Minibinder design against a Micrococcaceae biotin attachment protein

The target was a biotin attachment protein from Micrococcaceae, possibly a single domain of a larger chain.

Target sequence: MSEILFPVLSEKNLEAGGTVATWFAPGRHRSGQDELIAELAVDKVDMEITAPEARTLTHLVEEGAIVKQQTVIATIG

The site spanned strands and loops. The target's loops presented F24, A25, P26 and H29, along with the stretch from R30 to L36. The strands contributed A21, T22, W23 and the acidic E39, D46 and E48, and another acid, E63, lay in a loop.

Starting binder sequence: MSEEEIRRNASEIFDALKIEDEDVREKRFRRFAQILKYAETLGEILYMARAVFRSAKRYADKGVTEEQYERAERLLERLVRVLIRLYLQ

The predicted pose of the binder on its target:
């Protein structure tokens, strides 16, 4: 089981974060490796999250959630 | 080709939302197209298509009217029917 984290945005501001703007893949979906699964919004910039493995996706946060960097937002396993 | 049919339908959605940025359009087209590769059920096709549409709406021009949003939703319904047909082939 692998954890998917909101990426590091700032090493100086530990409270940096953004939102999970869109889940492209539903929870419990069997993700393909490199499948686009989420879009994160950080200020005016979108960041894409792809599946690191071909396994079952589980969301840990809801679409629209405000999330700090390095928070676990999903698992693949 | 199935990819071309998806592109044509997606382009109409982007036109209705007045999305002119080619990078935004191309990325959303690719997201629609990948649905056939990764969806495992008809429910997932619906979910994923609606997700790409929600993402596209974030890039809609500020001048887009409620009528134009409703037209874009009807075009999404058409694209969903195309995706389901291609999936079941």
């Amino acid at each position: 089981m692998s954890e998917i984290l909101f990426p590091v945005l700032s090493e100086k501001n530990l409270e940096a974060g953004g939102t999970v703007a869109t889940w492209f893949a539903p929870g419990r979906h069997r993700s393909g490796q490199d499948e686009l699964i989420a879009e994160l919004a950080v200020d005016k910039v979108d960041m894409e999250i792809t599946a690191p493995e071909a396994r079952t996706l589980t969301h840990l946060v809801e679409e629209g959630a405000i999330v700090k960097q390095q928070t676990v937002i999903a698992t693949i396993g | 080709m199935s990819e071309e049919e998806i592109r044509r339908n997606a382009s109409e959605i982007f036109d209705a939302l007045k999305i002119e940025d080619e990078d935004v359009r191309e990325k959303r087209f690719r997201r629609f197209a990948q649905i056939l590769k990764y969806a495992e059920t008809l429910g997932e096709i619906l979910y994923m298509a609606r997700a790409v549409f929600r993402s596209a709406k974030r890039y809609a021009d500020k001048g887009v009217t409620e009528e134009q949003y409703e037209r874009a939703e009807r075009l999404l319904e058409r694209l969903v029917r195309v995706l389901i047909r291609l999936y079941l082939q």

This 89-residue minibinder met the site with its second and third helices. Helix 2 supplied R28, R31, Q34 and Y38, while helix 3 supplied a run of side chains from E44 to Y59. All structures described here, and every gain, loss or lack of change in binding, came from computation rather than measurement. Each variant was built on and compared with the reference, meaning the best design up to that point, beginning with this one.

The first variant, Y38W, left predicted binding essentially unchanged. On binder helix 2, the tyrosine had rested against the target's G32 and E35, and tryptophan lay against the same residues. The larger ring fitted but found no new partner, and the starting design remained the reference.

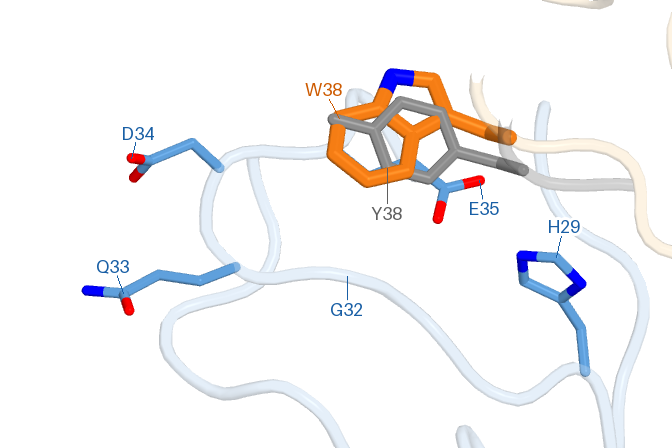
Y38W near target G32 and E35, with the old side chain in gray, the new one in orange and target residues in blue. Only one of the repeated predictions is pictured each time, with dashes for its possible hydrogen bonds; the description keeps to bonds found in a majority of the models.

With Y47L, predicted binding was greatly reduced. Y47, on binder helix 3, had hydrogen bonded to the backbone of target W23 and packed against A25 and P26. The leucine variant could not be placed reliably on the target. Leucine has neither the hydroxyl nor the long, flat ring, so the loss of either may have mattered.

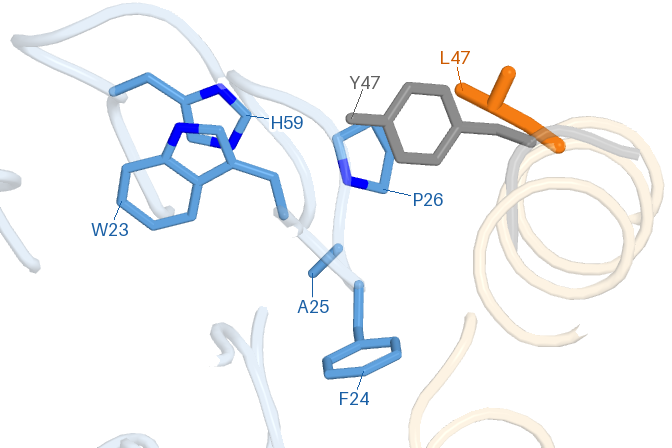
Y47L laid onto the earlier design's pose, beside target W23, F24, A25 and P26.

A39T made no appreciable difference to predicted binding. Neither alanine nor threonine kept a steady contact with the target from this binder loop position, and the mutation was not retained.

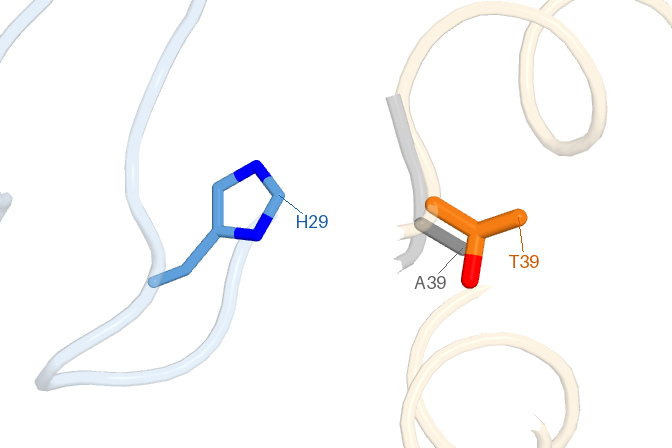
A39T, shown with target H29.

The combination R31I/E44Q/R54D sharply reduced predicted binding and gave no dependable model of the complex. In the reference, binder R31 lay across target F24 and L36 and formed salt bridges with E39 and E48. Binder E44 hydrogen bonded to target H29, and R54 paired with target E63. Isoleucine removed a positive charge and aspartate reversed another, both plausibly costly opposite acids, but the individual effects could not be separated.

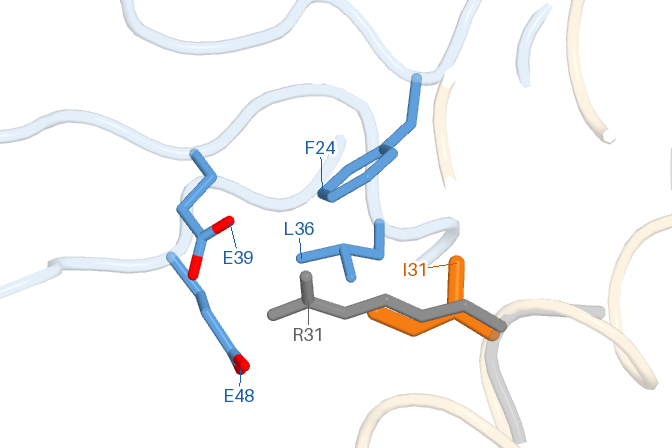
R31I among target F24, L36, E39 and E48.

Predicted binding was also much reduced by Y38L/E40I/R58F. The binder gave up the ring against target G32 and E35, a loop glutamate that only grazed R30, and the helix 3 arginine that paired with E39 and D46. No reliable binding arrangement emerged. Placing a nonpolar ring where arginine had met carboxylates was a likely cause, though this variant did not isolate it.

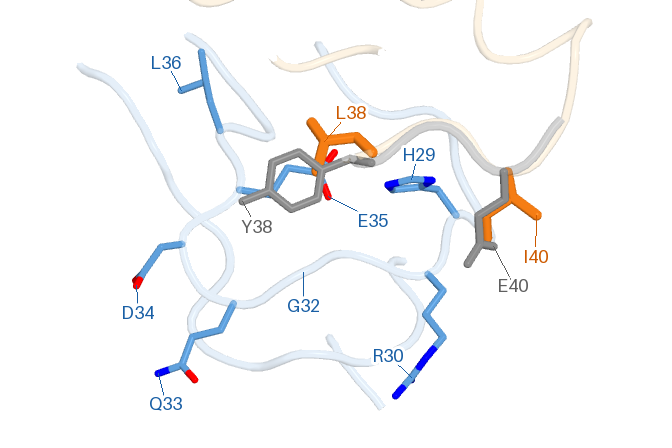
Y38L and E40I laid onto the earlier design's pose, near target R30, G32 and E35.

For A60S/Y69L/Y87F, predicted binding was about the same. Binder position 60 sat in a loop, and positions 69 and 87 in helix 4. None held a persistent contact with the target before or after mutation, and the reference was kept.

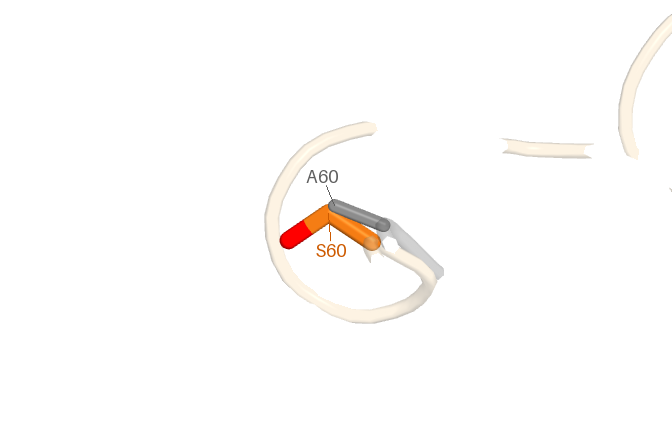
A60S, with no target residue close enough to be drawn.

M48E reduced predicted binding. The methionine on binder helix 3 had packed against target P26 and H29, whereas the glutamate put a negative charge close to target E35. Lost nonpolar packing and repulsion between the acids probably both contributed.

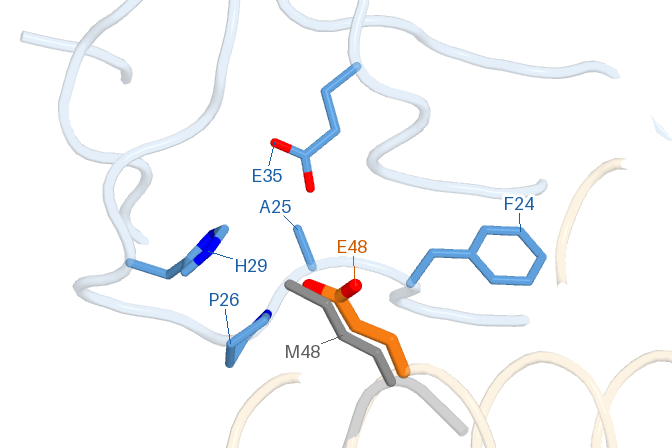
M48E near target P26, H29 and E35.

Under R28H/E44A/A51K, predicted binding was greatly reduced, and the binder's placement became uncertain. Binder R28 had formed salt bridges with target E39 and D46, which a shorter, mostly neutral histidine would struggle to keep. Alanine at 44 could not hydrogen bond to target H29, and lysine put a long, charged chain where A51 had sat against target F24. Any of these could have contributed.

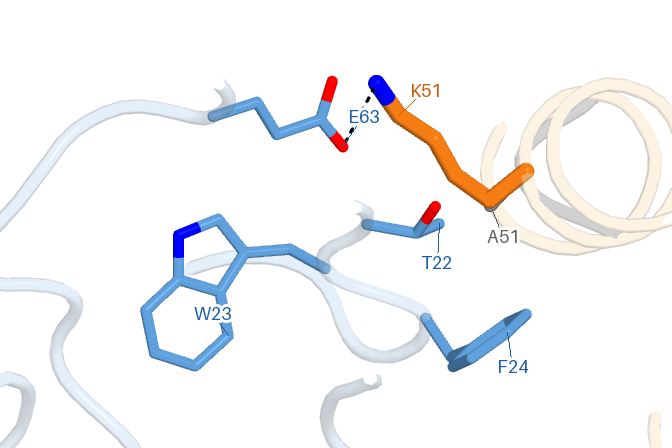
A51K beside target T22, W23, F24 and E63.

A39I/M48L/R58H likewise left predicted binding far below the reference. Binder A39 had no steady partner, but M48 had packed against target P26 and H29, and R58 had paired with E39 and D46. The variant yielded no trustworthy complex. Histidine lacks the reach and dependable charge of arginine, although branched leucine might also have fitted poorly in place of methionine.

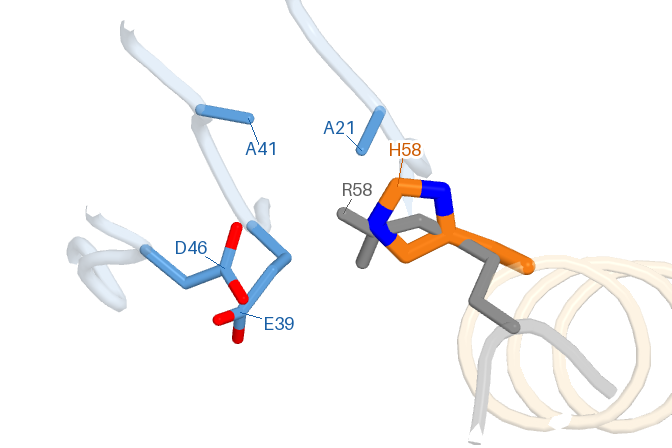
R58H with target A21, E39, A41 and D46.

Y59K improved predicted binding. The tyrosine on binder helix 3 had hydrogen bonded to target D46, and lysine turned that contact into a salt bridge. Neighboring binder R58 lost its own bridge to D46, so the aspartate in effect changed partners. A flexible, positive side chain appeared to suit this acidic part of the site better than a phenol, and the variant became the reference.

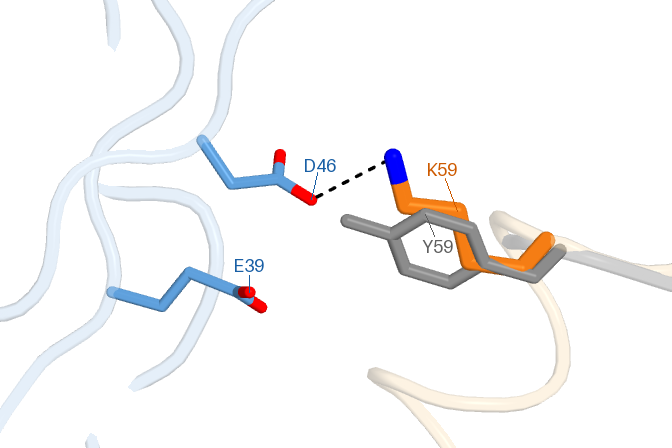
Y59K beside target E39 and D46.

On that background, E44L/Y47Q/A51F greatly reduced predicted binding. Binder E44 had packed against target P26 and H29 and hydrogen bonded to the histidine. Y47 had covered target F24, A25 and P26 while bonding to the W23 backbone, and A51 had sat against F24. The mutations removed a polar group, took away a ring and added bulk at a close contact, all along one face of helix 3. No convincing placement remained, and no single mutation could be blamed.

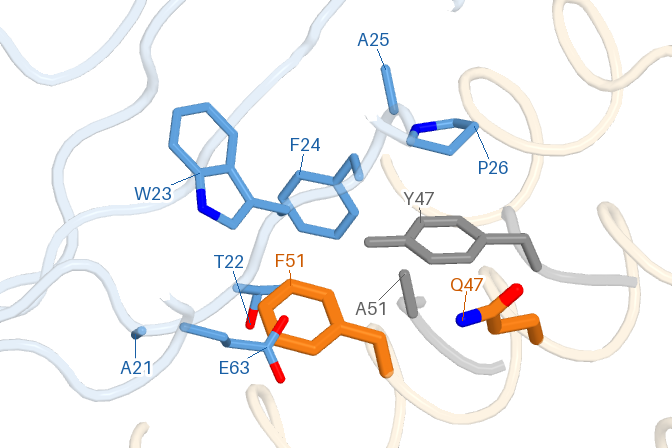
A51F and Y47Q laid onto the earlier design's pose, with target W23, F24, A25 and P26.

When M48E was made in the K59 reference, predicted binding was strongly reduced. The methionine had packed against target H29, but the glutamate lay against A25 instead, and contacts shifted elsewhere. Binder R31 lost its salt bridges to target E39 and E48 and hydrogen bonded to the F24 backbone. Binder R28 let go of target D46, and both it and binder K27 paired with the target's E48. The new contacts evidently did not compensate, and glutamate at binder position 48 had now been unfavorable in both backgrounds.

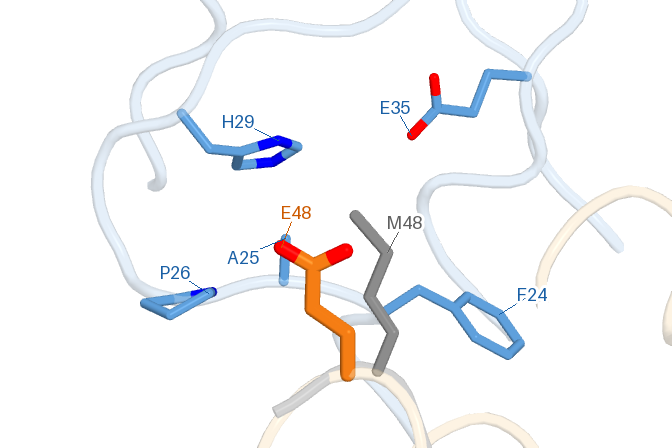
M48E with target F24, A25, P26, H29 and E35.

E40Y/Y47F/A51L gave greatly reduced predicted binding, with no well-defined complex. Binder E40 had made only marginal contact with target R30. Phenylalanine at 47 kept the ring but lacked the hydroxyl for bonding to the target's W23 backbone, while leucine at 51 may have crowded target F24. Both explanations were reasonable, but neither was tested separately.

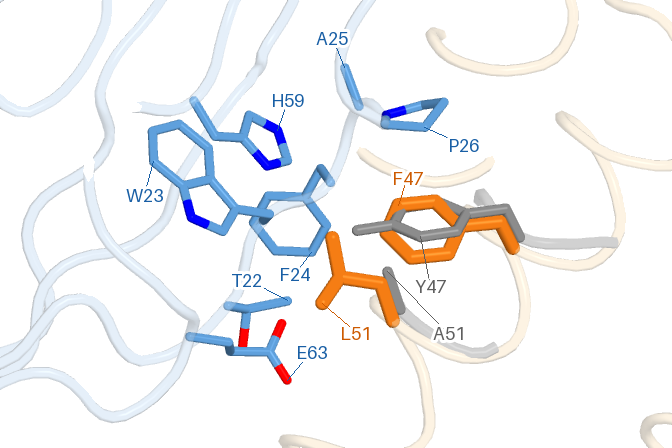
Y47F and A51L laid onto the earlier design's pose, near target W23, F24, A25 and P26.

R58F by itself greatly reduced predicted binding. In the reference, this binder arginine packed against target A21, hydrogen bonded to the A21 backbone and to T22, and formed a salt bridge with E39. Phenylalanine could supply none of the polar interactions, and the variant found no reliable position on the target. This supported the suspicion that losing R58 had harmed the earlier combinations.

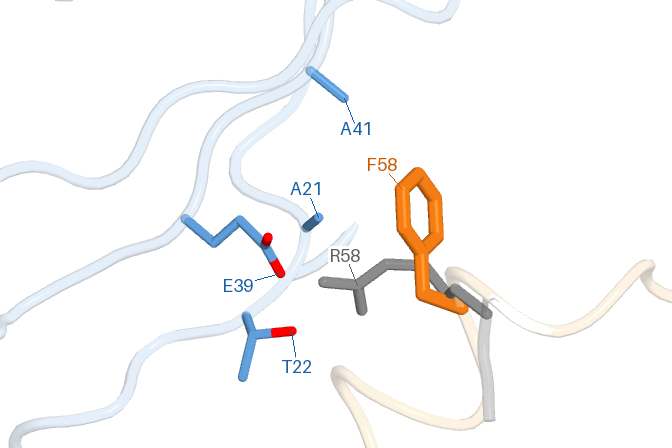
R58F among target A21, T22, E39 and A41.

Predicted binding was improved by F14L/A33Q/Y38W. Binder positions 14, in helix 1, and 33, in helix 2, had no steady target contact in either form, and W38 lay against target G32 and E35 as tyrosine had. Elsewhere, binder R58 regained its salt bridge with target D46, R28 lost its bridges to E39 and D46, and Y47 stopped packing against F24. These contacts did not clearly explain the gain, and Y38W alone had been neutral in the starting design. All three mutations were carried into the new reference.

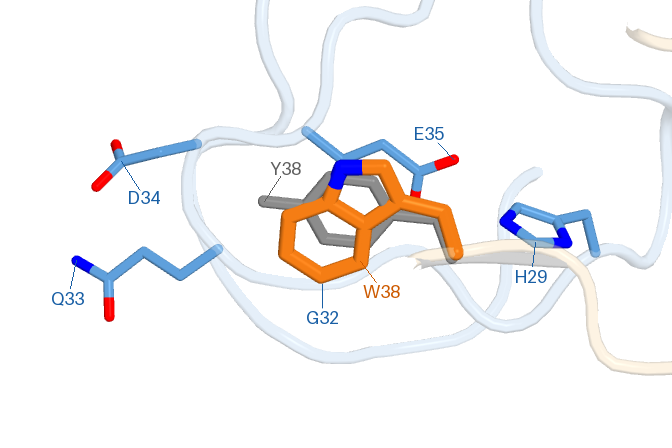
Y38W with target H29, G32, Q33, D34 and E35.

Adding E40R improved predicted binding. The glutamate in the binder loop between helices 2 and 3 had scarcely reached target R30, whereas arginine hydrogen bonded to that residue's backbone. Its length and its ability to donate hydrogen bonds probably counted for more than placing a positive charge near another arginine. This variant became the reference.

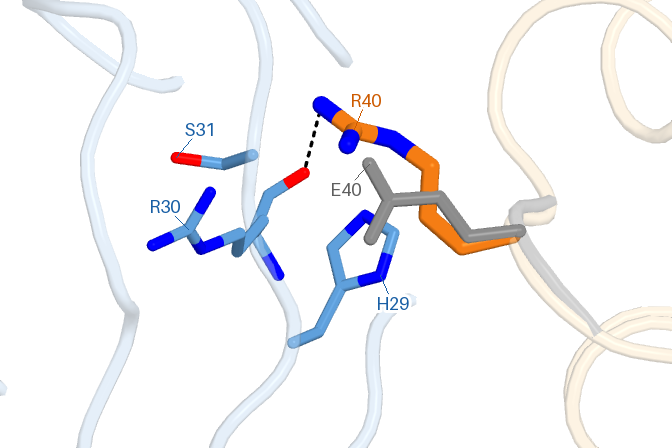
E40R beside target H29, R30 and S31.

With M48Y/R54E/R58A, predicted binding was greatly reduced and the complex could not be modelled with confidence. Tyrosine put a bulky ring where binder M48 had met target H29. Glutamate at 54 reversed the charge facing target E63, and alanine at 58 removed the side chain that lay against A21 and paired with E39 and D46. Losing R58 might have been enough, given R58F, but the other mutations could have added to the cost.

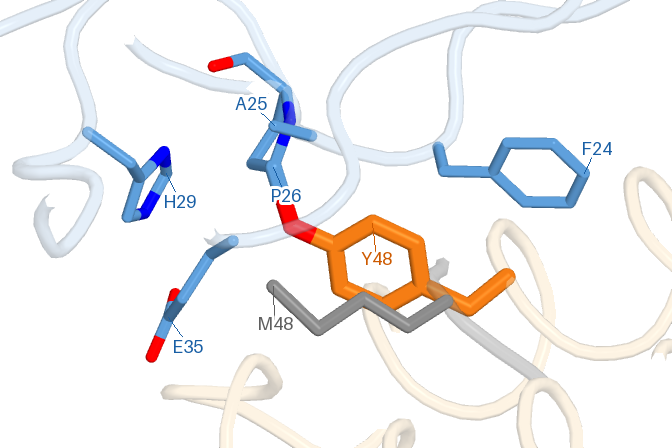
M48Y near target F24, A25, P26, H29 and E35.

W38H left predicted binding roughly unchanged. The smaller ring kept its contact with target E35 but no longer packed against G32. Binder Y47 regained contact with target F24, while binder R40 came close to the like charge of target R30. These shifts may have offset one another, and tryptophan was retained.

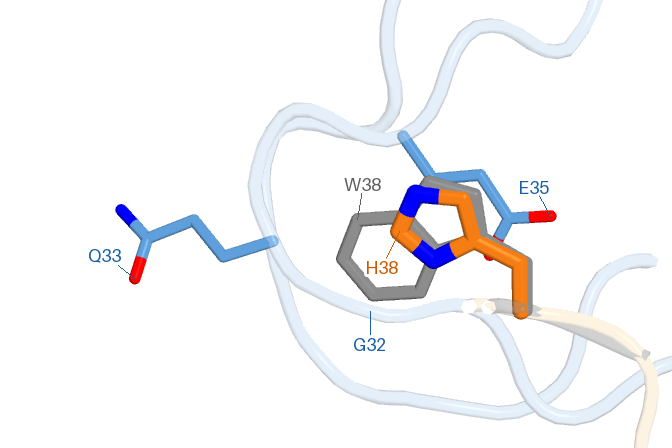
W38H with target G32, Q33 and E35.

The best design overall was therefore F14L/A33Q/Y38W/E40R/Y59K. Its predicted binding was greatly improved over the starting design, and its interface was modelled with confidence.

Final binder sequence: MSEEEIRRNASEILDALKIEDEDVREKRFRRFQQILKWARTLGEILYMARAVFRSAKRKADKGVTEEQYERAERLLERLVRVLIRLYLQ

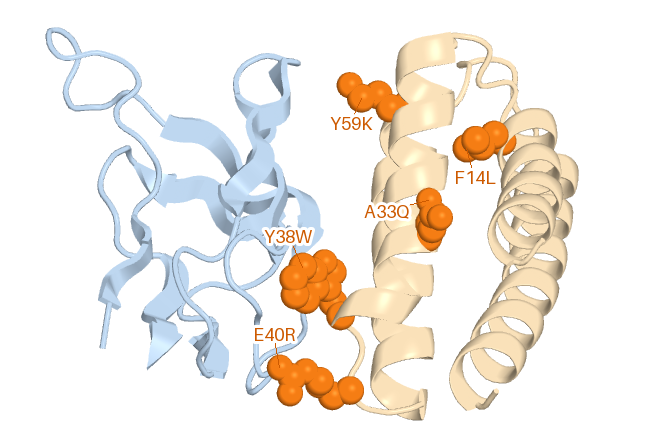
The whole final complex, with the target in pale blue, the binder in pale orange and side chains that differ from the start as orange spheres.

Taken together, the predictions favored a binder that packed closely around the target's F24 to H29 loop and met the neighboring acids with long, positive side chains. On the binder, Y47 supplied a ring against target A25 and P26 and a hydrogen bond to the W23 backbone, while M48 offered an uncharged, flexible contact with H29. R58 and K59 served the target's E39 and D46, and R40 reached the R30 backbone. Single mutations supported each of these choices.

The evidence was less direct for binder R31 against target F24, L36, E39 and E48, for R54 opposite E63, for E44 at H29 and for the small A51 against F24, because these were changed only in combinations. Binder V52 and S55 also packed against F24, with S55 hydrogen bonding to E39, but were never varied. Binder position 38 accepted tyrosine, tryptophan or histidine, and the mutations at 14 and 33 helped only as part of a set, as far as could be told.

The predictions argued most clearly against an acid at binder position 48, leucine in place of Y47 and a nonpolar ring in place of R58. More tentatively, they disfavored bulk at position 51 and removing or reversing the positive charges at 31 and 54.